User: What is the target, and how does the starting design sit on it?

Model: The target is a LamG domain-containing protein from the DPANN group, possibly a single domain of it. The binder is an 88-residue minibinder. All structures and binding outcomes here are computed, not measured.

Target: MQIGVKEQHIEDLTKNTQMNVEEGSITFWIDVNKVKYNDNQATILLNWGNKDGSLFIVKDSDNKLKFFHVYYGFGRTDAEIDVRDLSSGEKHMVAVTWSVPKKEINLYIDGGKRKVKSLIKY

Starting design: MKLINLEEVSEELRNQAVAFVKRKLGLSDDDAVKLDKKVSVYKGAETTFIYFGIEYISKETGKKEIAIALVVSEDDTPKFHLLLGSLQ

Modelled complex:
């Protein structure tokens, strides 16, 4: 698993976890001053894949935080939230969940202060 | 994010987390699991995230392994997910 801003560290309890395109969740903190949310530049925060699919989290050049769920051979589902007014001067919590059986992905910022659900169609 | 004792979490939620993990890992109701005595909680404005560590014996390896159940709770309605990654 790769987090694009800084050296990646997964908690020891999840160290041996394999990527599962069917369902799962990931949470992490963006530390103070590690991301500029209004700089019109793309910053990759997560790039994690295997033979079945890929998960991407990016603060994109349109200043939106985006979660992409990619299932090879089936399709891609996107969730995005405008973050241009998010302050770099404080930590922010990011959580994503996905479930192909339940046909949804979710993106949460700061405990749901900003959140979005997208429908999986595959 | 706050670390609390397992006893501070309702017995109902603990039982639901155990049942969820057993179902996802293909364990029977009779298979023993051990909940971590510490629970991580992030209480946000609209959503609370609760992390249960659950130790079990893998049927594939015969070794002790840990699964983390993430509870995403909104309007007192818990939704359960396996946690595949967490970074500090």
């Amino acid at each position: 698993m790769q987090i694009g801003v800084k050296e990646q560290h997964i908690e020891d309890l999840t160290k041996n976890t394999q990527m599962n395109v069917e369902e799962g969740s990931i949470t992490f903190w963006i530390d103070v001053n590690k991301v500029k949310y209004n700089d019109n530049q793309a910053t990759i925060l997560l790039n994690w894949g295997n033979k079945d699919g890929s998960l991407f989290i990016v603060k994109d050049s349109d200043n939106k935080l985006k979660f992409f769920h990619v299932y090879y051979g089936f399709g891609r589902t996107d969730a995005e939230i405008d973050v241009r007014d998010l302050s770099s001067g404080e930590k922010h919590m990011v959580a994503v969940t996905w479930s192909v059986p339940k046909k949804e992905i979710n993106l949460y910022i700061d405990g749901g202060k900003r959140k979005v659900k997208s429908l999986i169609k595959y | 994010m706050k670390l609390i004792n397992l006893e501070e979490v309702s017995e109902e939620l603990r039982n639901q987390a155990v049942a969820f993990v057993k179902r996802k890992l293909g364990l029977s109701d009779d298979d023993a699991v051990k909940l971590d005595k510490k629970v991580s909680v992030y209480k946000g404005a609209e959503t609370t995230f609760i992390y249960f560590g659950i130790e079990y014996i893998s049927k594939e390896t015969g070794k002790k392994e840990i699964a983390i159940a993430l509870v995403v709770s909104e309007d007192d309605t818990p939704k359960f997910h396996l946690l595949l990654g967490s970074l500090q």

The binder's sheet lies against the target's strands, and binder residues 82 to 87 pair with target Ser25 and Thr27 through backbone hydrogen bonds. Binder Tyr42 and Phe49 cover the area around target Met93 and Gly111, while salt bridges reach target Glu23 and Lys115.

User: What do the binder mutations Ser40Leu and Ile66Val do?

Model: Predicted affinity increases, so this becomes the working design. Leu40 meets target Val5, where serine had no steady partner, and position 66 trades target Leu13 for Met1. The pose also shifts, so neither mutation can take the credit alone.

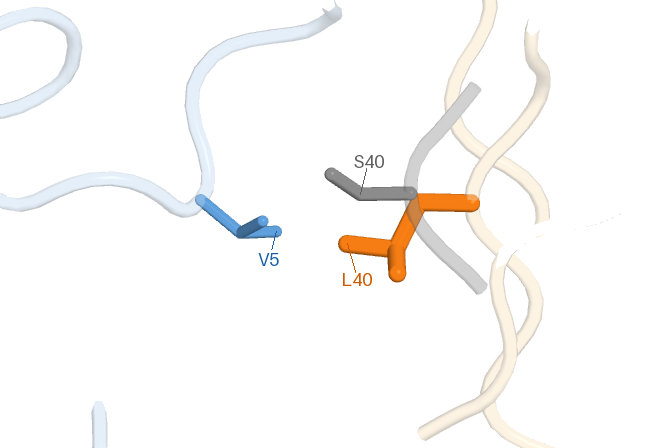
Ser40Leu beside target Val5, with the old side chain gray, the new one orange and target residues blue. Throughout, dashed lines are the polar contacts of just the one model drawn; the discussion ignores those that don't recur across predictions.

User: What about Asp36Leu with Leu40Ser?

Model: This variant is predicted to bind far more weakly and is dropped. It cannot be placed reliably. Asp36 had hydrogen-bonded to the backbone of target Gln2 and Ile3, which leucine's side chain cannot do, and Leu40 had touched target Val5. Either loss could matter.

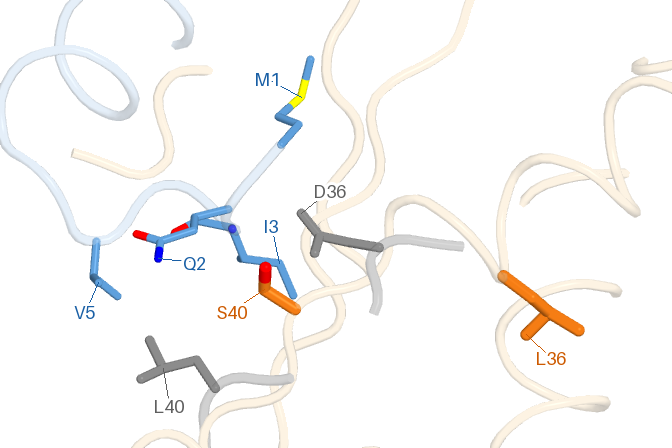
Asp36Leu and Leu40Ser laid onto the earlier pose, near target Met1, Gln2, Ile3 and Val5.

User: And Asp36Ala with Leu84Ser?

Model: The calculation disfavors the pair, so it is set aside. Ala36 only grazes target Ile3, without aspartate's hydrogen bonds. Ser84 still pairs with target Ser25 and touches Trp48 and Trp98, but loses Asn20 and Gly24. Both smaller side chains plausibly leave gaps.

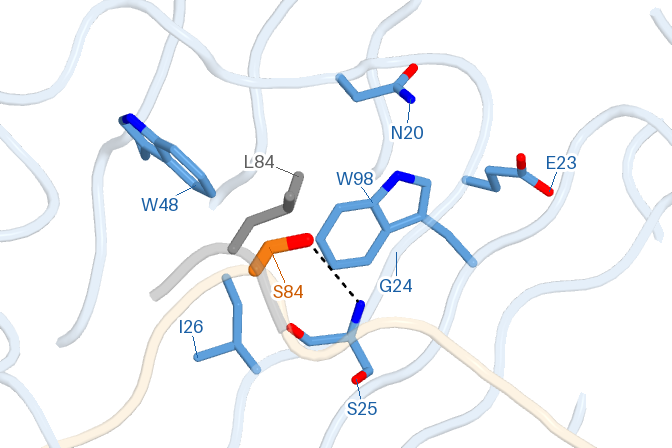
Leu84Ser among target Asn20, Gly24, Ser25, Trp48 and Trp98.

User: How does His81Tyr fare?

Model: It is predicted to bind more tightly and joins the working design. Tyrosine keeps histidine's contacts with target Ser25 and Thr97 and adds Gly24 and Lys102, while binder Phe80 gains a backbone hydrogen bond to that lysine. The longer aromatic side chain seems to span this surface better.

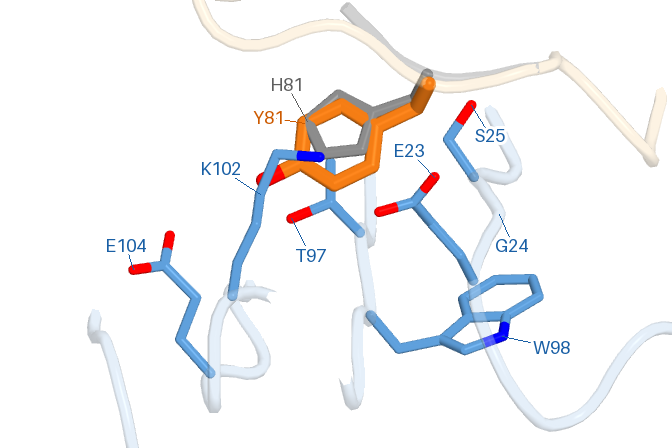
His81Tyr with target Gly24, Ser25, Thr97 and Lys102.

User: What happens with Ala45Pro and Leu84Phe?

Model: The pair is computed to be favorable, and both are carried forward. Pro45 rests against target Lys113, where alanine had no steady contact. Phe84 retains target Gly24, Ser25 and Trp98, exchanging Thr17, Asn20 and Trp48 for Gln18 and Met19. A stiffer loop or a broader nonpolar face could each help.

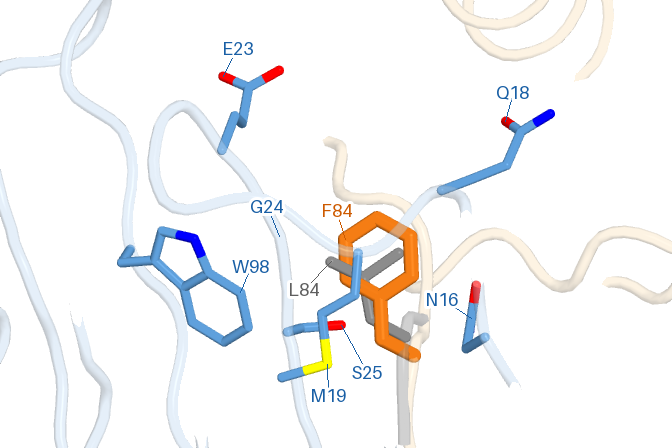
Leu84Phe with target Gln18, Met19, Gly24, Ser25 and Trp98.

User: What does Leu83His do?

Model: Predicted affinity is about the same, so leucine stays. Histidine touches target Ile26 and Thr27 just as leucine does, suggesting that this spot accepts some polarity.

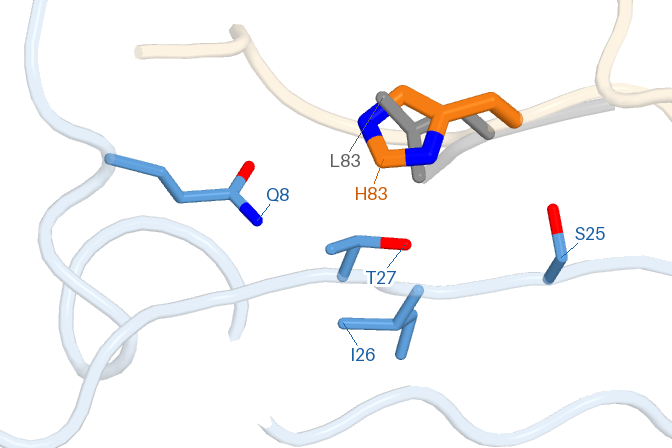
Leu83His beside target Ile26 and Thr27.

User: And Phe49Asn with Tyr81Lys?

Model: Predicted affinity decreases sharply, and the working design stands. No dependable pose emerges. The mutations remove one ring from target Tyr108 and Gly111 and another from around target Thr97. Lys81 might also repel target Lys102, but these effects cannot be separated.

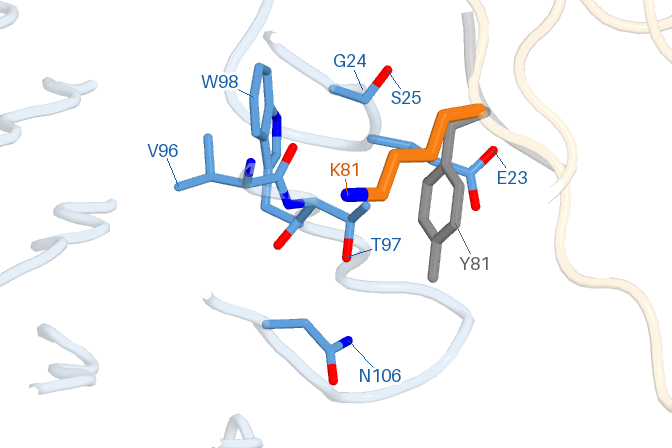
Tyr81Lys laid onto the earlier pose, near target Gly24, Ser25 and Thr97.

User: What about Leu87Arg?

Model: The calculation is essentially indifferent, and it is not adopted. Leucine touches target Thr27, whereas arginine finds no lasting partner, so that contact appears dispensable.

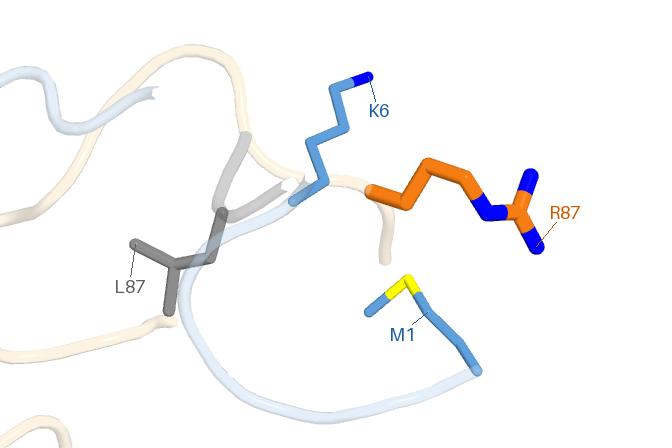
Leu87Arg near target Met1 and Lys6, with the old binder laid onto the new pose.

User: How do Tyr42His and Leu70Thr fare?

Model: The variant is predicted to bind about as well, and neither is kept. His42 loses target Trp29 but holds Met93, Asp110 and Gly111. Thr70 hydrogen-bonds to target Ser25, which leucine only brushed. The changes may offset each other, or both may be minor.

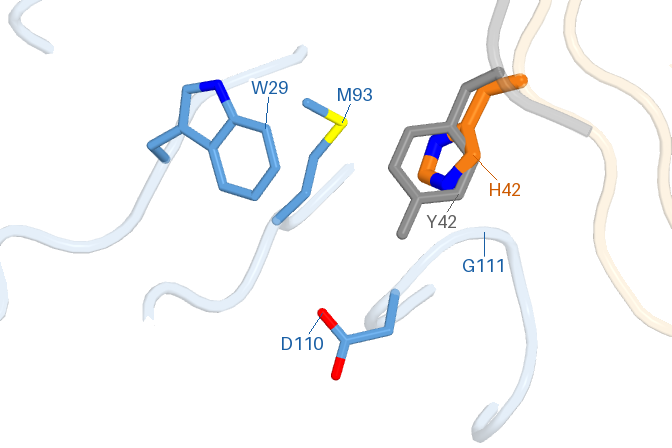
Tyr42His with target Trp29, Met93, Asp110 and Gly111.

User: What happens with Tyr81Ile and Leu83Arg?

Model: The pair is strongly disfavored by the calculation and is discarded. Its placement is uncertain. Branched isoleucine lacks the flat ring that reached from target Gly24 to Lys102, and arginine brings a charge where leucine touched target Ile26 and Thr27. Either could disturb the neighboring strand pairing.

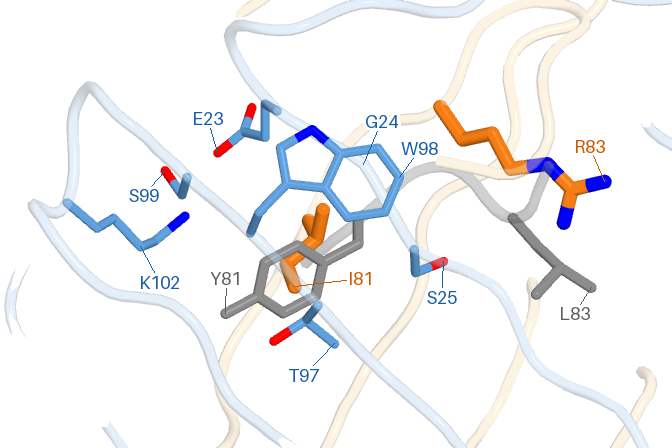
Tyr81Ile and Leu83Arg near target Gly24, Ser25, Thr97 and Lys102.

User: And Ser86Asn?

Model: Predicted affinity holds steady, so serine remains. It only skims target Glu11, Thr27 and Phe28. Asn86 makes a backbone hydrogen bond to target Gln8, with no evident benefit.

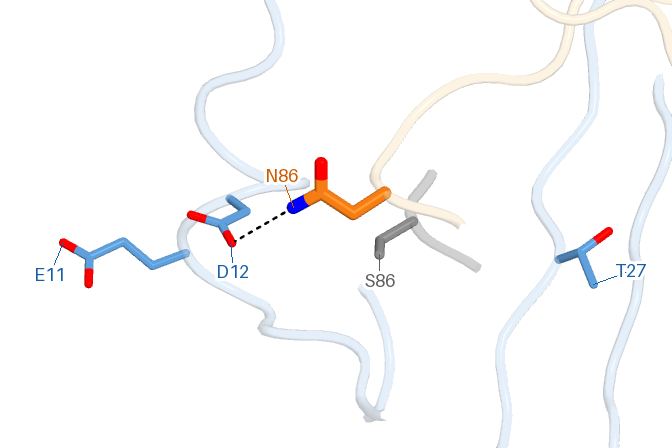
Ser86Asn near target Glu11, Asp12 and Thr27.

User: What do Lys79Arg and Gly85Ser do?

Model: They are computed to be roughly neutral and are left out. Arg79 preserves the salt bridge to target Glu104 and hydrogen-bonds to Tyr108, but leaves Lys102. Ser85 turns glycine's faint contacts into contact with target Ile26 and a hydrogen bond to the Thr27 backbone. Burying polar groups costs hydration, which may cancel the gain.

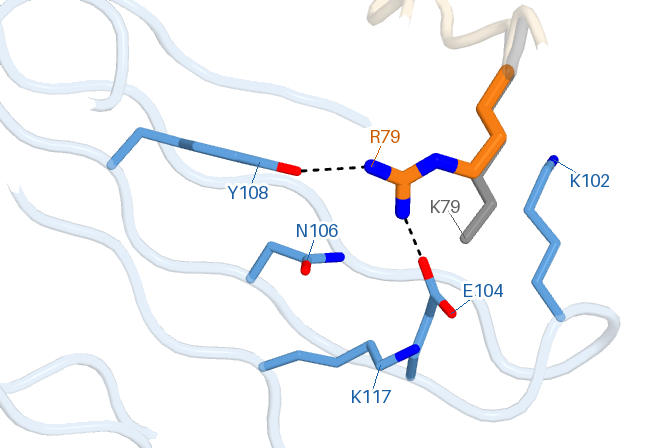
Lys79Arg with target Lys102, Glu104, Tyr108 and Lys117.

User: What about Tyr81His with Ser86Tyr?

Model: This variant is predicted to bind worse and is not kept. His81 reaches only target Ser25 and Thr97, and binder Lys79 draws back from target Lys102 and Glu104. Tyr86, like serine, makes only glancing contacts. The earlier His81Tyr trial points to the reversal as the likely cause.

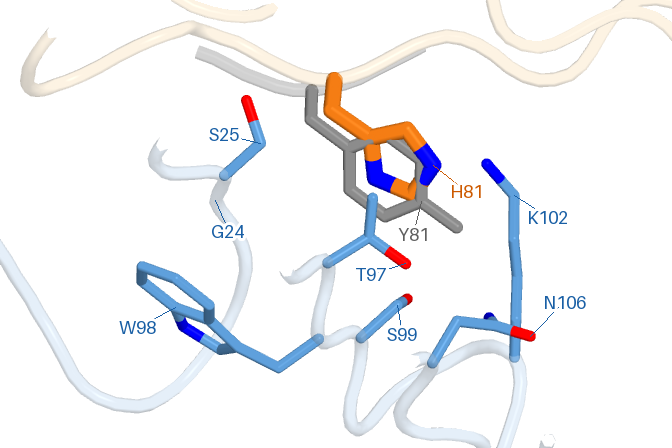
Tyr81His with target Gly24, Ser25, Thr97 and Lys102.

User: How do Lys79Asn and Ser86Pro fare?

Model: Predicted affinity hardly moves, and the working design is unchanged. Asn79 touches target Lys102 but gives up the Glu104 salt bridge, and Pro86 has no steady contact. Binder Phe80 and Tyr81 also lose target Lys102. Removing a positive charge near target Lys117 may compensate.

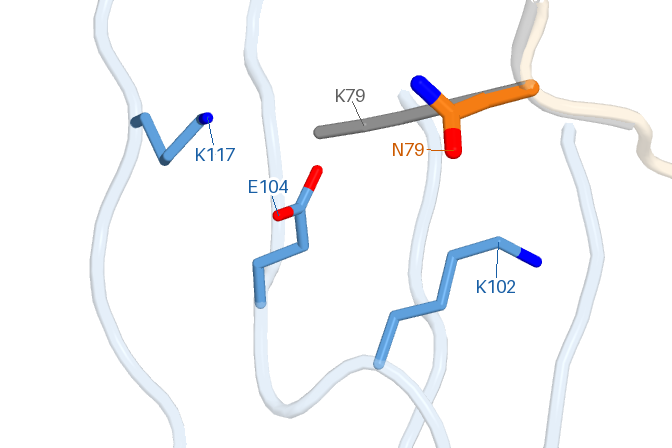
Lys79Asn with target Lys102, Glu104 and Lys117.

User: And Leu83Met with Gln88Ala?

Model: The calculation shows no real preference, so neither is adopted. Met83 meets target Ile26 and Thr27 more lightly than leucine, and Ala88 loses glutamine's marginal contact with target Glu11 and Trp29. Neither position seems to need a snug fit.

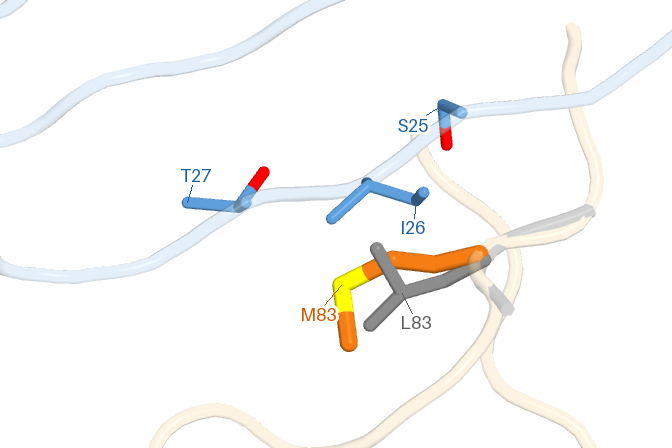
Leu83Met beside target Ser25, Ile26 and Thr27.

User: What happens with Pro45Arg and Tyr56Gln?

Model: The pair is computed to be highly unfavorable and is dropped. Arg45 loses proline's contact with target Lys113, perhaps through charge repulsion, and Gln56 loses a faint contact with target Gln18. Binder Phe80 and Tyr81 also lose target Lys102, but the contacts do not fully explain so large a fall.

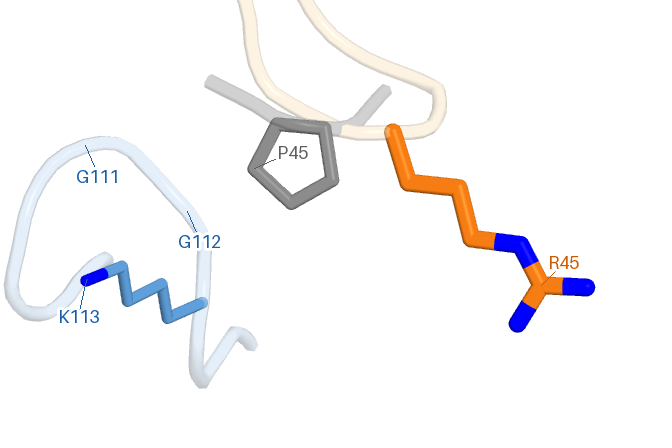
Pro45Arg near target Gly111, Gly112 and Lys113.

User: What do Met1Trp and Tyr81Glu do in the binder?

Model: The variant is predicted to bind much worse, so both are rejected. Its pose is unresolved. Tryptophan adds bulk where binder Met1 touched target Met93, and glutamate replaces the ring at 81 with a negative charge near target Glu104. Either may be responsible.

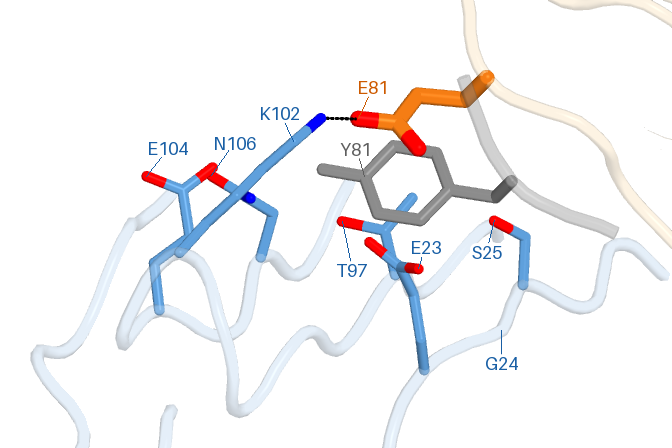
Tyr81Glu laid onto the earlier pose, near target Ser25, Thr97, Lys102 and Glu104.

User: And Lys79Phe with Leu83Phe?

Model: Predicted affinity decreases greatly, and neither is carried forward. Phe79 loses target Lys102 and Glu104, while Phe83 moves from target Ile26 and Thr27 to Asn16 and Ser25. Since the variant with Asn79 tolerated losing the salt bridge, poorly fitting bulk is a likelier explanation.

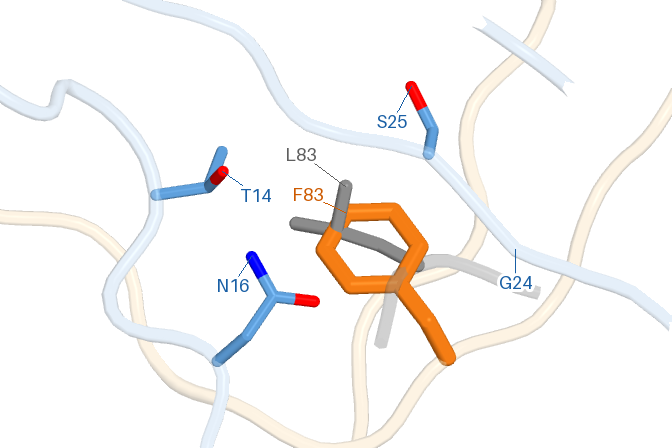
Leu83Phe near target Asn16 and Ser25, with the old binder laid onto the new pose.

User: Which design comes out best overall?

Model: The one carrying Ser40Leu, Ile66Val, His81Tyr, Ala45Pro and Leu84Phe. It is predicted to bind far more tightly than the start, with a confidently modelled interface, although Leu40 and Val66 no longer make steady target contacts.

Final design: MKLINLEEVSEELRNQAVAFVKRKLGLSDDDAVKLDKKVLVYKGPETTFIYFGIEYISKETGKKEVAIALVVSEDDTPKFYLLFGSLQ

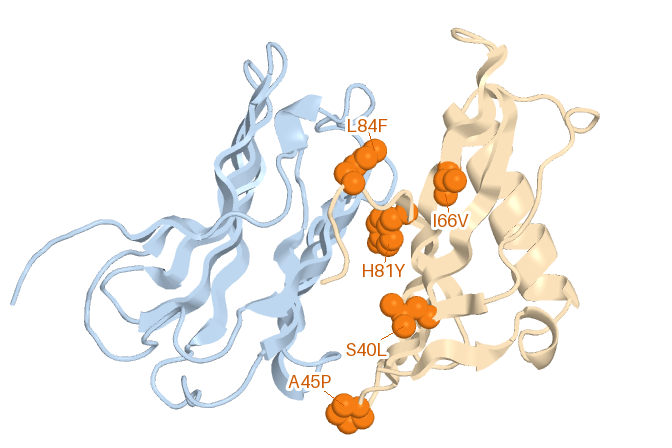
The final complex, with the target pale blue, the binder pale orange and side chains that differ from the start as orange spheres.

User: So what does this target want from a binder?

Model: The predictions favor backbone pairing with target Ser25 through binder positions 82 and 84, flanked by aromatic side chains. Tyrosine at 81, across target Gly24, Ser25, Thr97 and Lys102, has the clearest support. Phenylalanine at 84 against target Met19 and Trp98, and proline at 45 against target Lys113, are favored as a pair.

Binder Tyr42 and Phe49 cover the patch around target Gly111, with histidine apparently acceptable at 42. Binder Tyr51 hydrogen-bonds to target Thr27. Salt bridges join binder Lys24 to target Glu23, and binder Glu46 and Glu74 to target Lys115, though these are untested.

Binder positions 85 to 88 tolerate some variation, 79 accepts lysine, arginine or asparagine, and 83 accepts leucine, histidine or methionine. The predictions argue against losing the ring at 81 or 49, replacing Asp36 with a nonpolar residue, serine at 84, arginine at 45 or 83, and phenylalanine at 79 or 83. All of those warnings come from paired mutations, so each remains an inference.